Scientist: An arginine on a target loop, met by acidic binder side chains, marks this site on an IrrE N-terminal-like domain-containing protein from Bacillaceae.

The target is: MYFWEKIKVWRKEVGDFMNLHDFVHGVDPTIKLVIEDEFPGTRCVGGKYVPSTHSIFLYEKDIKIQCRHLFGSNECLESYQWIILAHELGHALDEDLLSLSAKFDQTEDIGLLYQIECNAWEIGKKLIPFINSELFSSIKDQSLAHYHKEMEKIS

The starting nanobody is: QVQLVESGGGLVQPGGSLRLSCAASGFTSDDYVVAWFRQAPGKEREGVSWLRLRGGITTYVDSVKDRFTISRHNANNTVYLQMNMLKPEDTAIYYCAADDSFYLNKDVEDYEYWGQGTQVTVSS

Predicted starting complex, target first:
Amino acid sequence: MYFWEKIKVWRKEVGDFMNLHDFVHGVDPTIKLVIEDEFPGTRCVGGKYVPSTHSIFLYEKDIKIQCRHLFGSNECLESYQWIILAHELGHALDEDLLSLSAKFDQTEDIGLLYQIECNAWEIGKKLIPFINSELFSSIKDQSLAHYHKEMEKIS
Amino acid sequence: QVQLVESGGGLVQPGGSLRLSCAASGFTSDDYVVAWFRQAPGKEREGVSWLRLRGGITTYVDSVKDRFTISRHNANNTVYLQMNMLKPEDTAIYYCAADDSFYLNKDVEDYEYWGQGTQVTVSS
């Protein structure tokens, strides 16, 4: 059974109800999902992947703030949360992450961070085919806009 | 949980040296970046130096390059900031901070763990 078909069957068996922990476990049981209220730093952070513990953190208040900032309301909060999770899962499943990160640490080449983020979005899109593709692309494009701007300054 | 305790601050004359220490505990891996930030009176907290524990990669803000050295003592998870040729403009509260990002992150806003700070005063 292909992963996408497995996910569709899983959602059908639970009806329309599925929690994020069950989804992450279905993708990879070695990934730990931790849901917290807010990121302890000063920046608004919706999600974070930690390689050392193979853990994904979701920060519920931060996600809500981001969603309202981007869309003016929280009508698409559930979809937004799925997209943030899929992005972090994209990092967790990216076999090139640590090698690209090490190269960035040595060179400070922002193009490497851009590649890391593109990898995560590409992998993440495949994980959540049930999410509206226009919404997904809009959030991806907003996330990547910073890198396009910074790379234009360099080249 | 990560805990950071700074020490080594004090009063020093211009041209002098100090070594700050950050005693760290609770690191679960080498993925952490340990950094020194400083805050002068009336100014925003700014980055000074960063150390990626994995691989020992270091970086510095331009104003301290060639004067400050960040290093790690392998046996006890202590990170040092050796400050040489100190100037009055180096006067600040120095904070140790840590971040468990997968890349060397310089942004003060992303640092999750902070010490309480140690005062460095450079005056004649």

Colleague: Every structure and outcome here is computed, not measured. Numbering is sequential along each chain, without an antibody scheme.

Scientist: Tell me whether F102H, in the binder's CDR3 loop, affects binding.

Colleague: It seems to: predicted binding weakens sharply. F102 nestles among the target's P51, H91, L97 and I116, and its backbone hydrogen-bonds to S101. With histidine, the binder has no reliable placement. A smaller, polar ring probably suits this mostly hydrophobic pocket poorly.

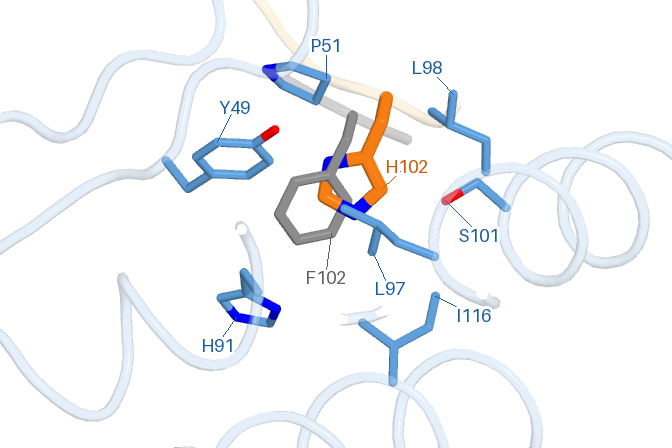
F102H, with the old side chain gray, the new one orange, and target residues including P51, H91, L97 and I116 blue. The close-ups each come from a single predicted structure, whose polar contacts are dashed; a bond that most other predictions lack is treated as absent in the text.

Scientist: Does F102M reduce affinity?

Colleague: Yes, predicted affinity falls steeply, and no convincing pose remains. Methionine is hydrophobic but flexible, so the pocket may need phenylalanine's flat shape as well as its greasiness.

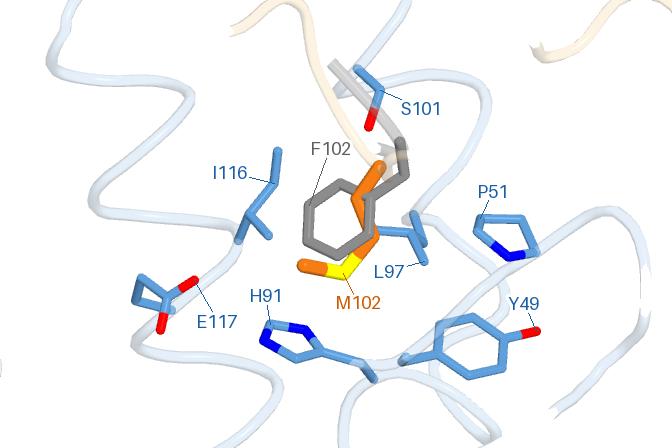
F102M among target P51, H91, L97 and I116.

Scientist: Pick the word for binding with E109G: stronger or weaker?

Colleague: Much stronger, as modelled. This CDR3 glutamate rests against the target's T42 and R43 and hydrogen-bonds to them, backbone to backbone. Glycine gives up the packing but keeps the bonds, and its flexibility may let them form with less strain. This becomes the parent, the design that further mutations build on.

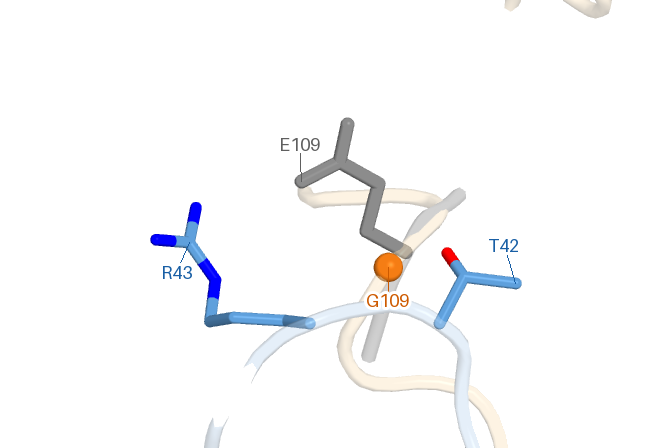
E109G beside target T42 and R43.

Scientist: Does Y103L with G109D make a weaker binder?

Colleague: Yes, far weaker in the prediction. The parent's Y103, in CDR3, lies against the target's helical residues F104 and L113, while G109 pairs with the target loop. The variant cannot be placed confidently. Either the lost ring or the lost glycine could be responsible.

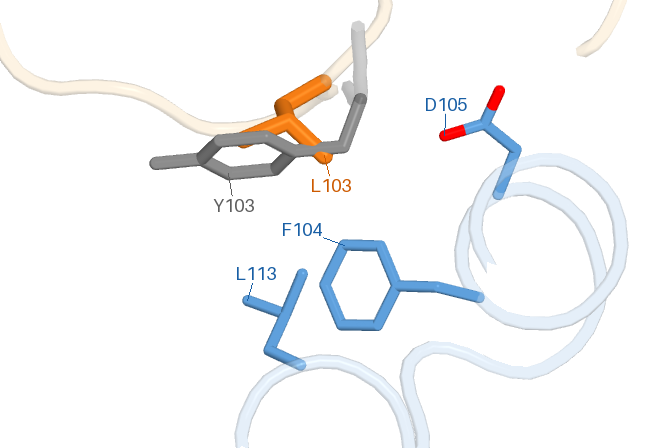
Y103L overlaid on the parent's pose, near target F104, D105 and L113.

Scientist: Rank D31H, F102T and D107E together against the parent.

Colleague: The parent is predicted to bind far more strongly. Binder D31, in CDR1, only grazes target S52, as CDR3's D107 does target R43. The variant's pose is uncertain. I suspect threonine underfills the pocket that F102 occupies, though this round doesn't isolate that.

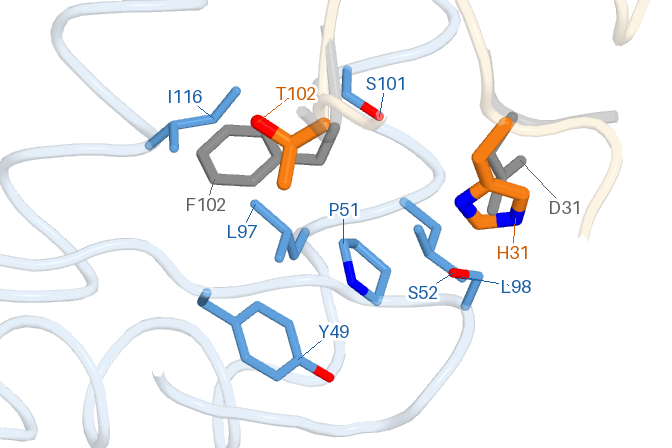
F102T and D31H with target P51, S52, L97 and I116.

Scientist: Do T28V and Y103P together affect binding?

Colleague: Apparently: computed binding drops greatly, with no dependable pose. T28, in CDR1, merely brushes target S52. Proline removes the ring lying against target F104 and L113 and constrains the backbone, making it the likelier cause.

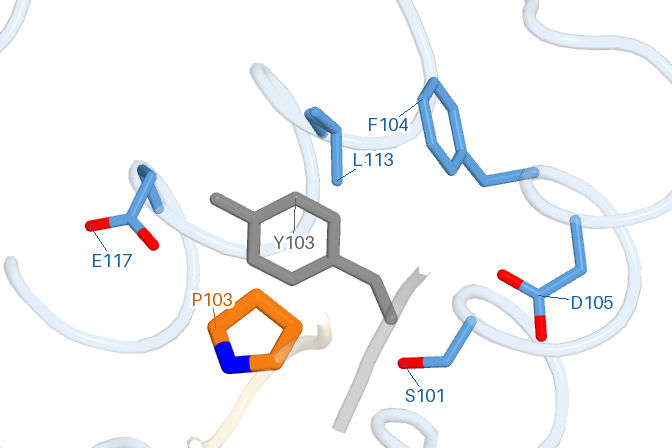
Y103P overlaid on the parent's pose, near target S101, F104 and L113.

Scientist: Does Y103F alone lower affinity?

Colleague: Yes, expected affinity is much lower. Only the hydroxyl goes, yet the binder loses its well-defined placement. Tyrosine's packing against target F104 and L113 doesn't explain that, since no hydrogen bond from it to the target appears.

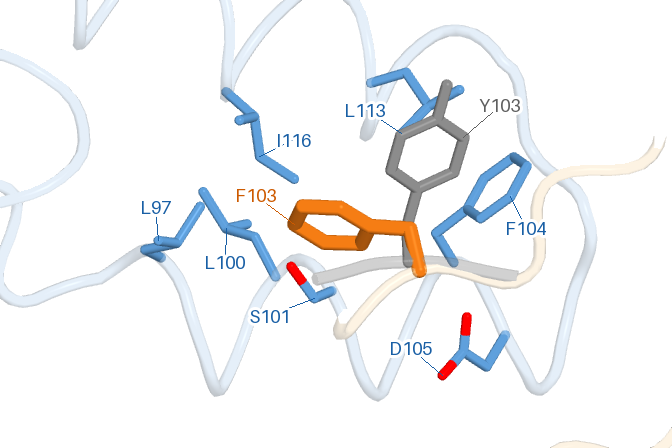
Y103F overlaid on the parent's pose, near target L100, F104 and L113.

Scientist: Stronger or weaker with G109W and D110M?

Colleague: Weaker, by prediction. Tryptophan leans on target T42 and R43 but lacks glycine's backbone hydrogen bonds. Next door, methionine trades the salt bridge to R43 for contact with target F39 and V45. The added packing seemingly fails to repay the lost polar bonds.

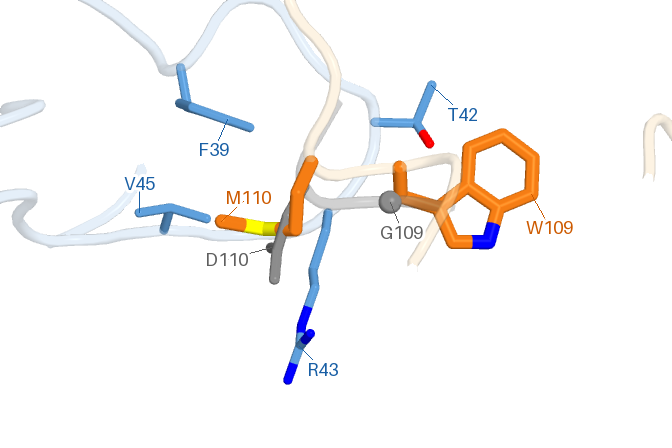
G109W and D110M with target F39, T42, R43 and V45.

Scientist: Is the binder weaker with Y103P and Y111F?

Colleague: Yes, it is modelled as much weaker, without a trustworthy pose. CDR3's Y111 hardly reaches target G41, whereas proline again removes the ring that meets F104 and L113. That points to position 103, though proline never appears alone in these two rounds.

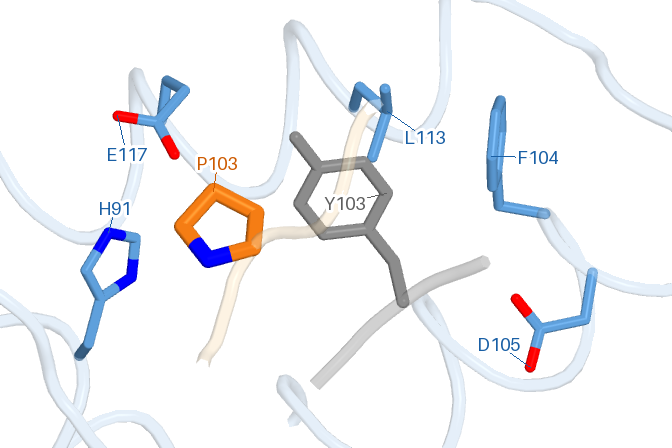
Y103P overlaid on the parent's pose, near target F104, L113 and E117.

Scientist: Which binds more strongly, the parent or D107W with G109Q?

Colleague: The parent, by a wide predicted margin. Its D107 skims target R43, and its G109 bonds to the backbone of T42 and R43. The variant has no clear placement. Larger side chains may disturb this stretch of CDR3, but their effects can't be separated.

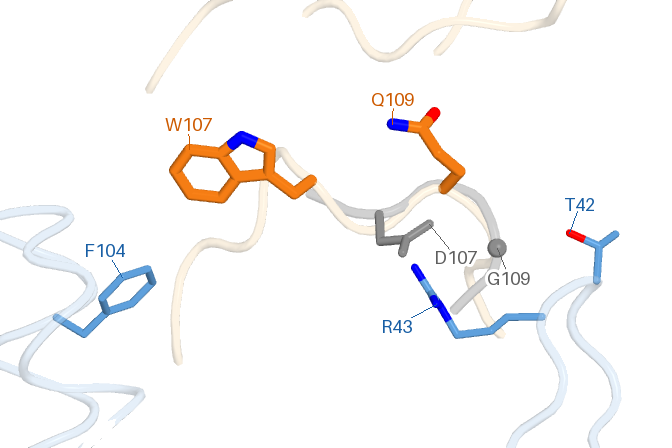
D107W and G109Q overlaid on the parent's pose, near target T42, R43 and F104.

Scientist: Tell me whether G109S matters by itself.

Colleague: It seems to: predicted binding is far weaker. Serine keeps the backbone bonds to target T42 and R43 and adds packing on R43, while binder S29 gains contact with target S52. Those contacts don't account for the loss. Perhaps the loop favors a backbone shape that glycine adopts most easily.

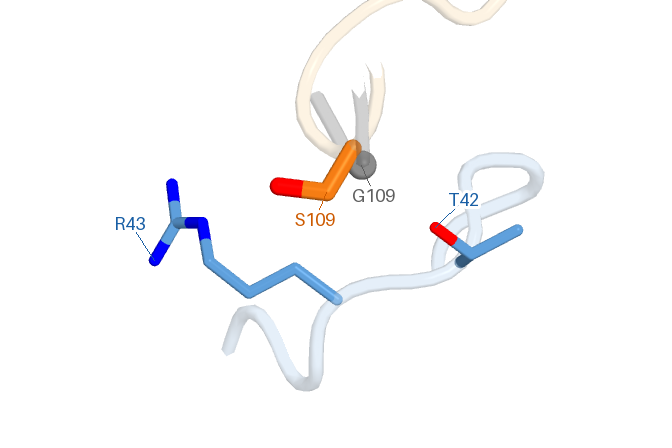
G109S beside target T42 and R43.

Scientist: Do G55S and D100N reduce affinity?

Colleague: No, they raise the predicted affinity. In CDR3, asparagine replaces the salt bridge to target K48 with a hydrogen bond and still rests on V50. Position 55, in CDR2, has no consistent target contact either way, and binder S29 gains a hydrogen bond to target S52. With binder D99 also near K48, a neutral neighbor may fit better, but neither mutation is isolated. Both join the parent.

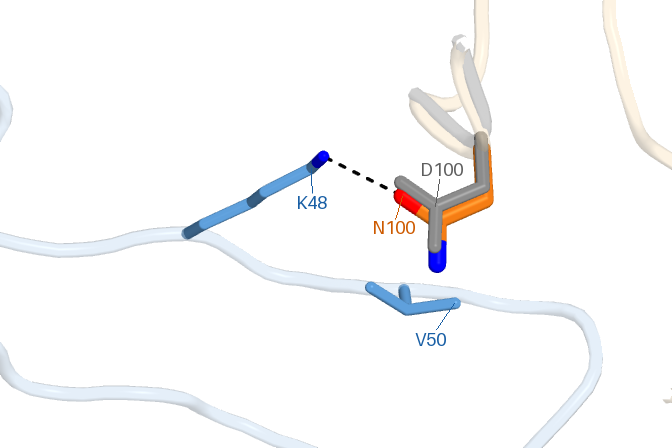
D100N beside target K48 and V50.

Scientist: Choose for S29D, D31Y and G109S together: stronger or weaker?

Colleague: Far weaker, as computed. The parent's S29 hydrogen-bonds to target S52, D31 grazes it, and G109 pairs with the target loop. No reliable pose survives. G109S is already costly alone, so this says little about the CDR1 mutations.

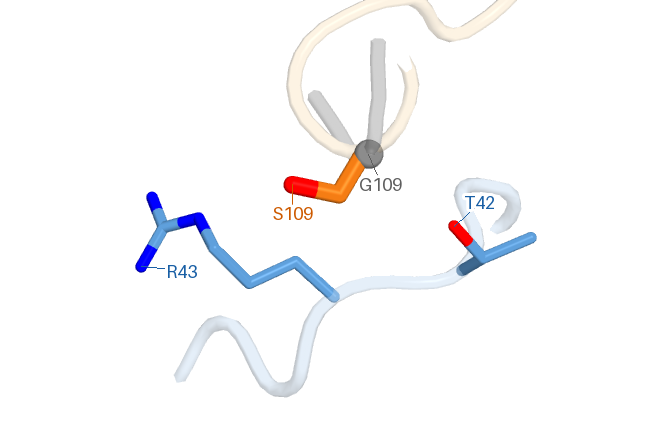
G109S overlaid on the parent's pose, near target T42 and R43.

Scientist: Does D107L make it a weaker binder?

Colleague: Yes, the predicted loss is large. In this parent, D107 forms a salt bridge with target R43. Leucine cannot pair with that charge, which may be why the binder's placement becomes uncertain.

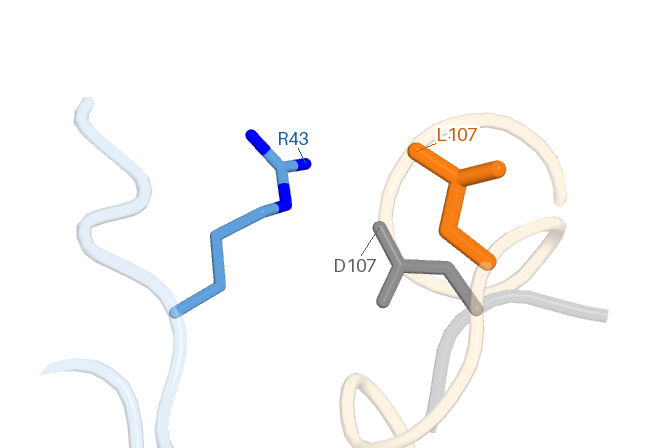
D107L overlaid on the parent's pose, near target R43.

Scientist: Rank the combination of I57T, L104I and E112M against the parent.

Colleague: The variant appears stronger in the prediction. In CDR2, T57 keeps isoleucine's contact with target D105 and Q106. In CDR3, I104 retains the packing and backbone hydrogen bond to D105, while M112 loses a salt bridge to target K48 but stays against F39 and P40. Binder D110 also gains packing on target R43. Methionine may suit the nonpolar F39 and P40 better than glutamate does, though the credit belongs to the set. All three carry forward.

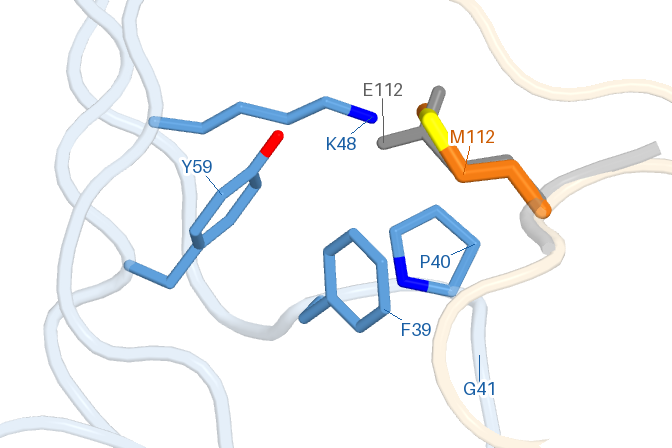
E112M with target F39, P40, K48 and Y59.

Scientist: Do D107T and D110L affect binding?

Colleague: They don't appear to: predicted binding is about equal, so the parent stays. D107 now only brushes target R43, and threonine packs against it. L110 gives up aspartate's salt bridge and packing with R43, making only glancing contact with target F39, R43 and V45. The gain may offset the loss.

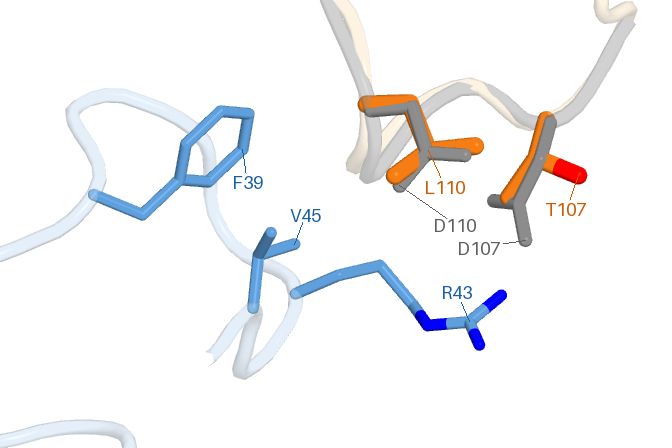
D110L and D107T with target F39, R43 and V45.

Scientist: Which design comes out best overall?

Colleague: The one carrying G55S, I57T, D100N, L104I, E109G and E112M. It is predicted to bind far better than the start, with a confidently modelled interface.

Its sequence is: QVQLVESGGGLVQPGGSLRLSCAASGFTSDDYVVAWFRQAPGKEREGVSWLRLRSGTTTYVDSVKDRFTISRHNANNTVYLQMNMLKPEDTAIYYCAADNSFYINKDVGDYMYWGQGTQVTVSS

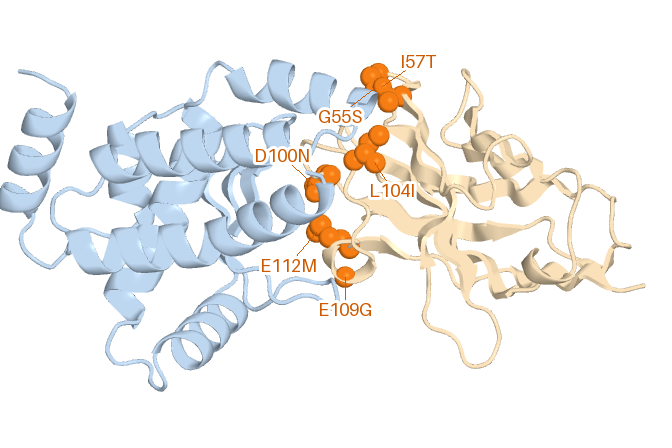
The final complex, with the target pale blue, the binder pale orange, and side chains that differ from the start as orange spheres.

Scientist: So what does this target want from a binder?

Colleague: The predictions favor a CDR3 with phenylalanine at 102 in the hydrophobic pocket, tyrosine at 103 against target F104 and L113, and glycine at 109 pairing with the backbone of target T42 and R43.

Around that core, the best design matches charges: binder R52, D99, K106 and D110 meet target D105, K48, E108 and R43, respectively. Not every salt bridge seems necessary, since neutral asparagine at 100 and nonpolar methionine at 112 are favored within their combinations.

The predictions argue against replacing F102, Y103 or G109, even conservatively, and against putting leucine at 107 where aspartate pairs with the target's arginine.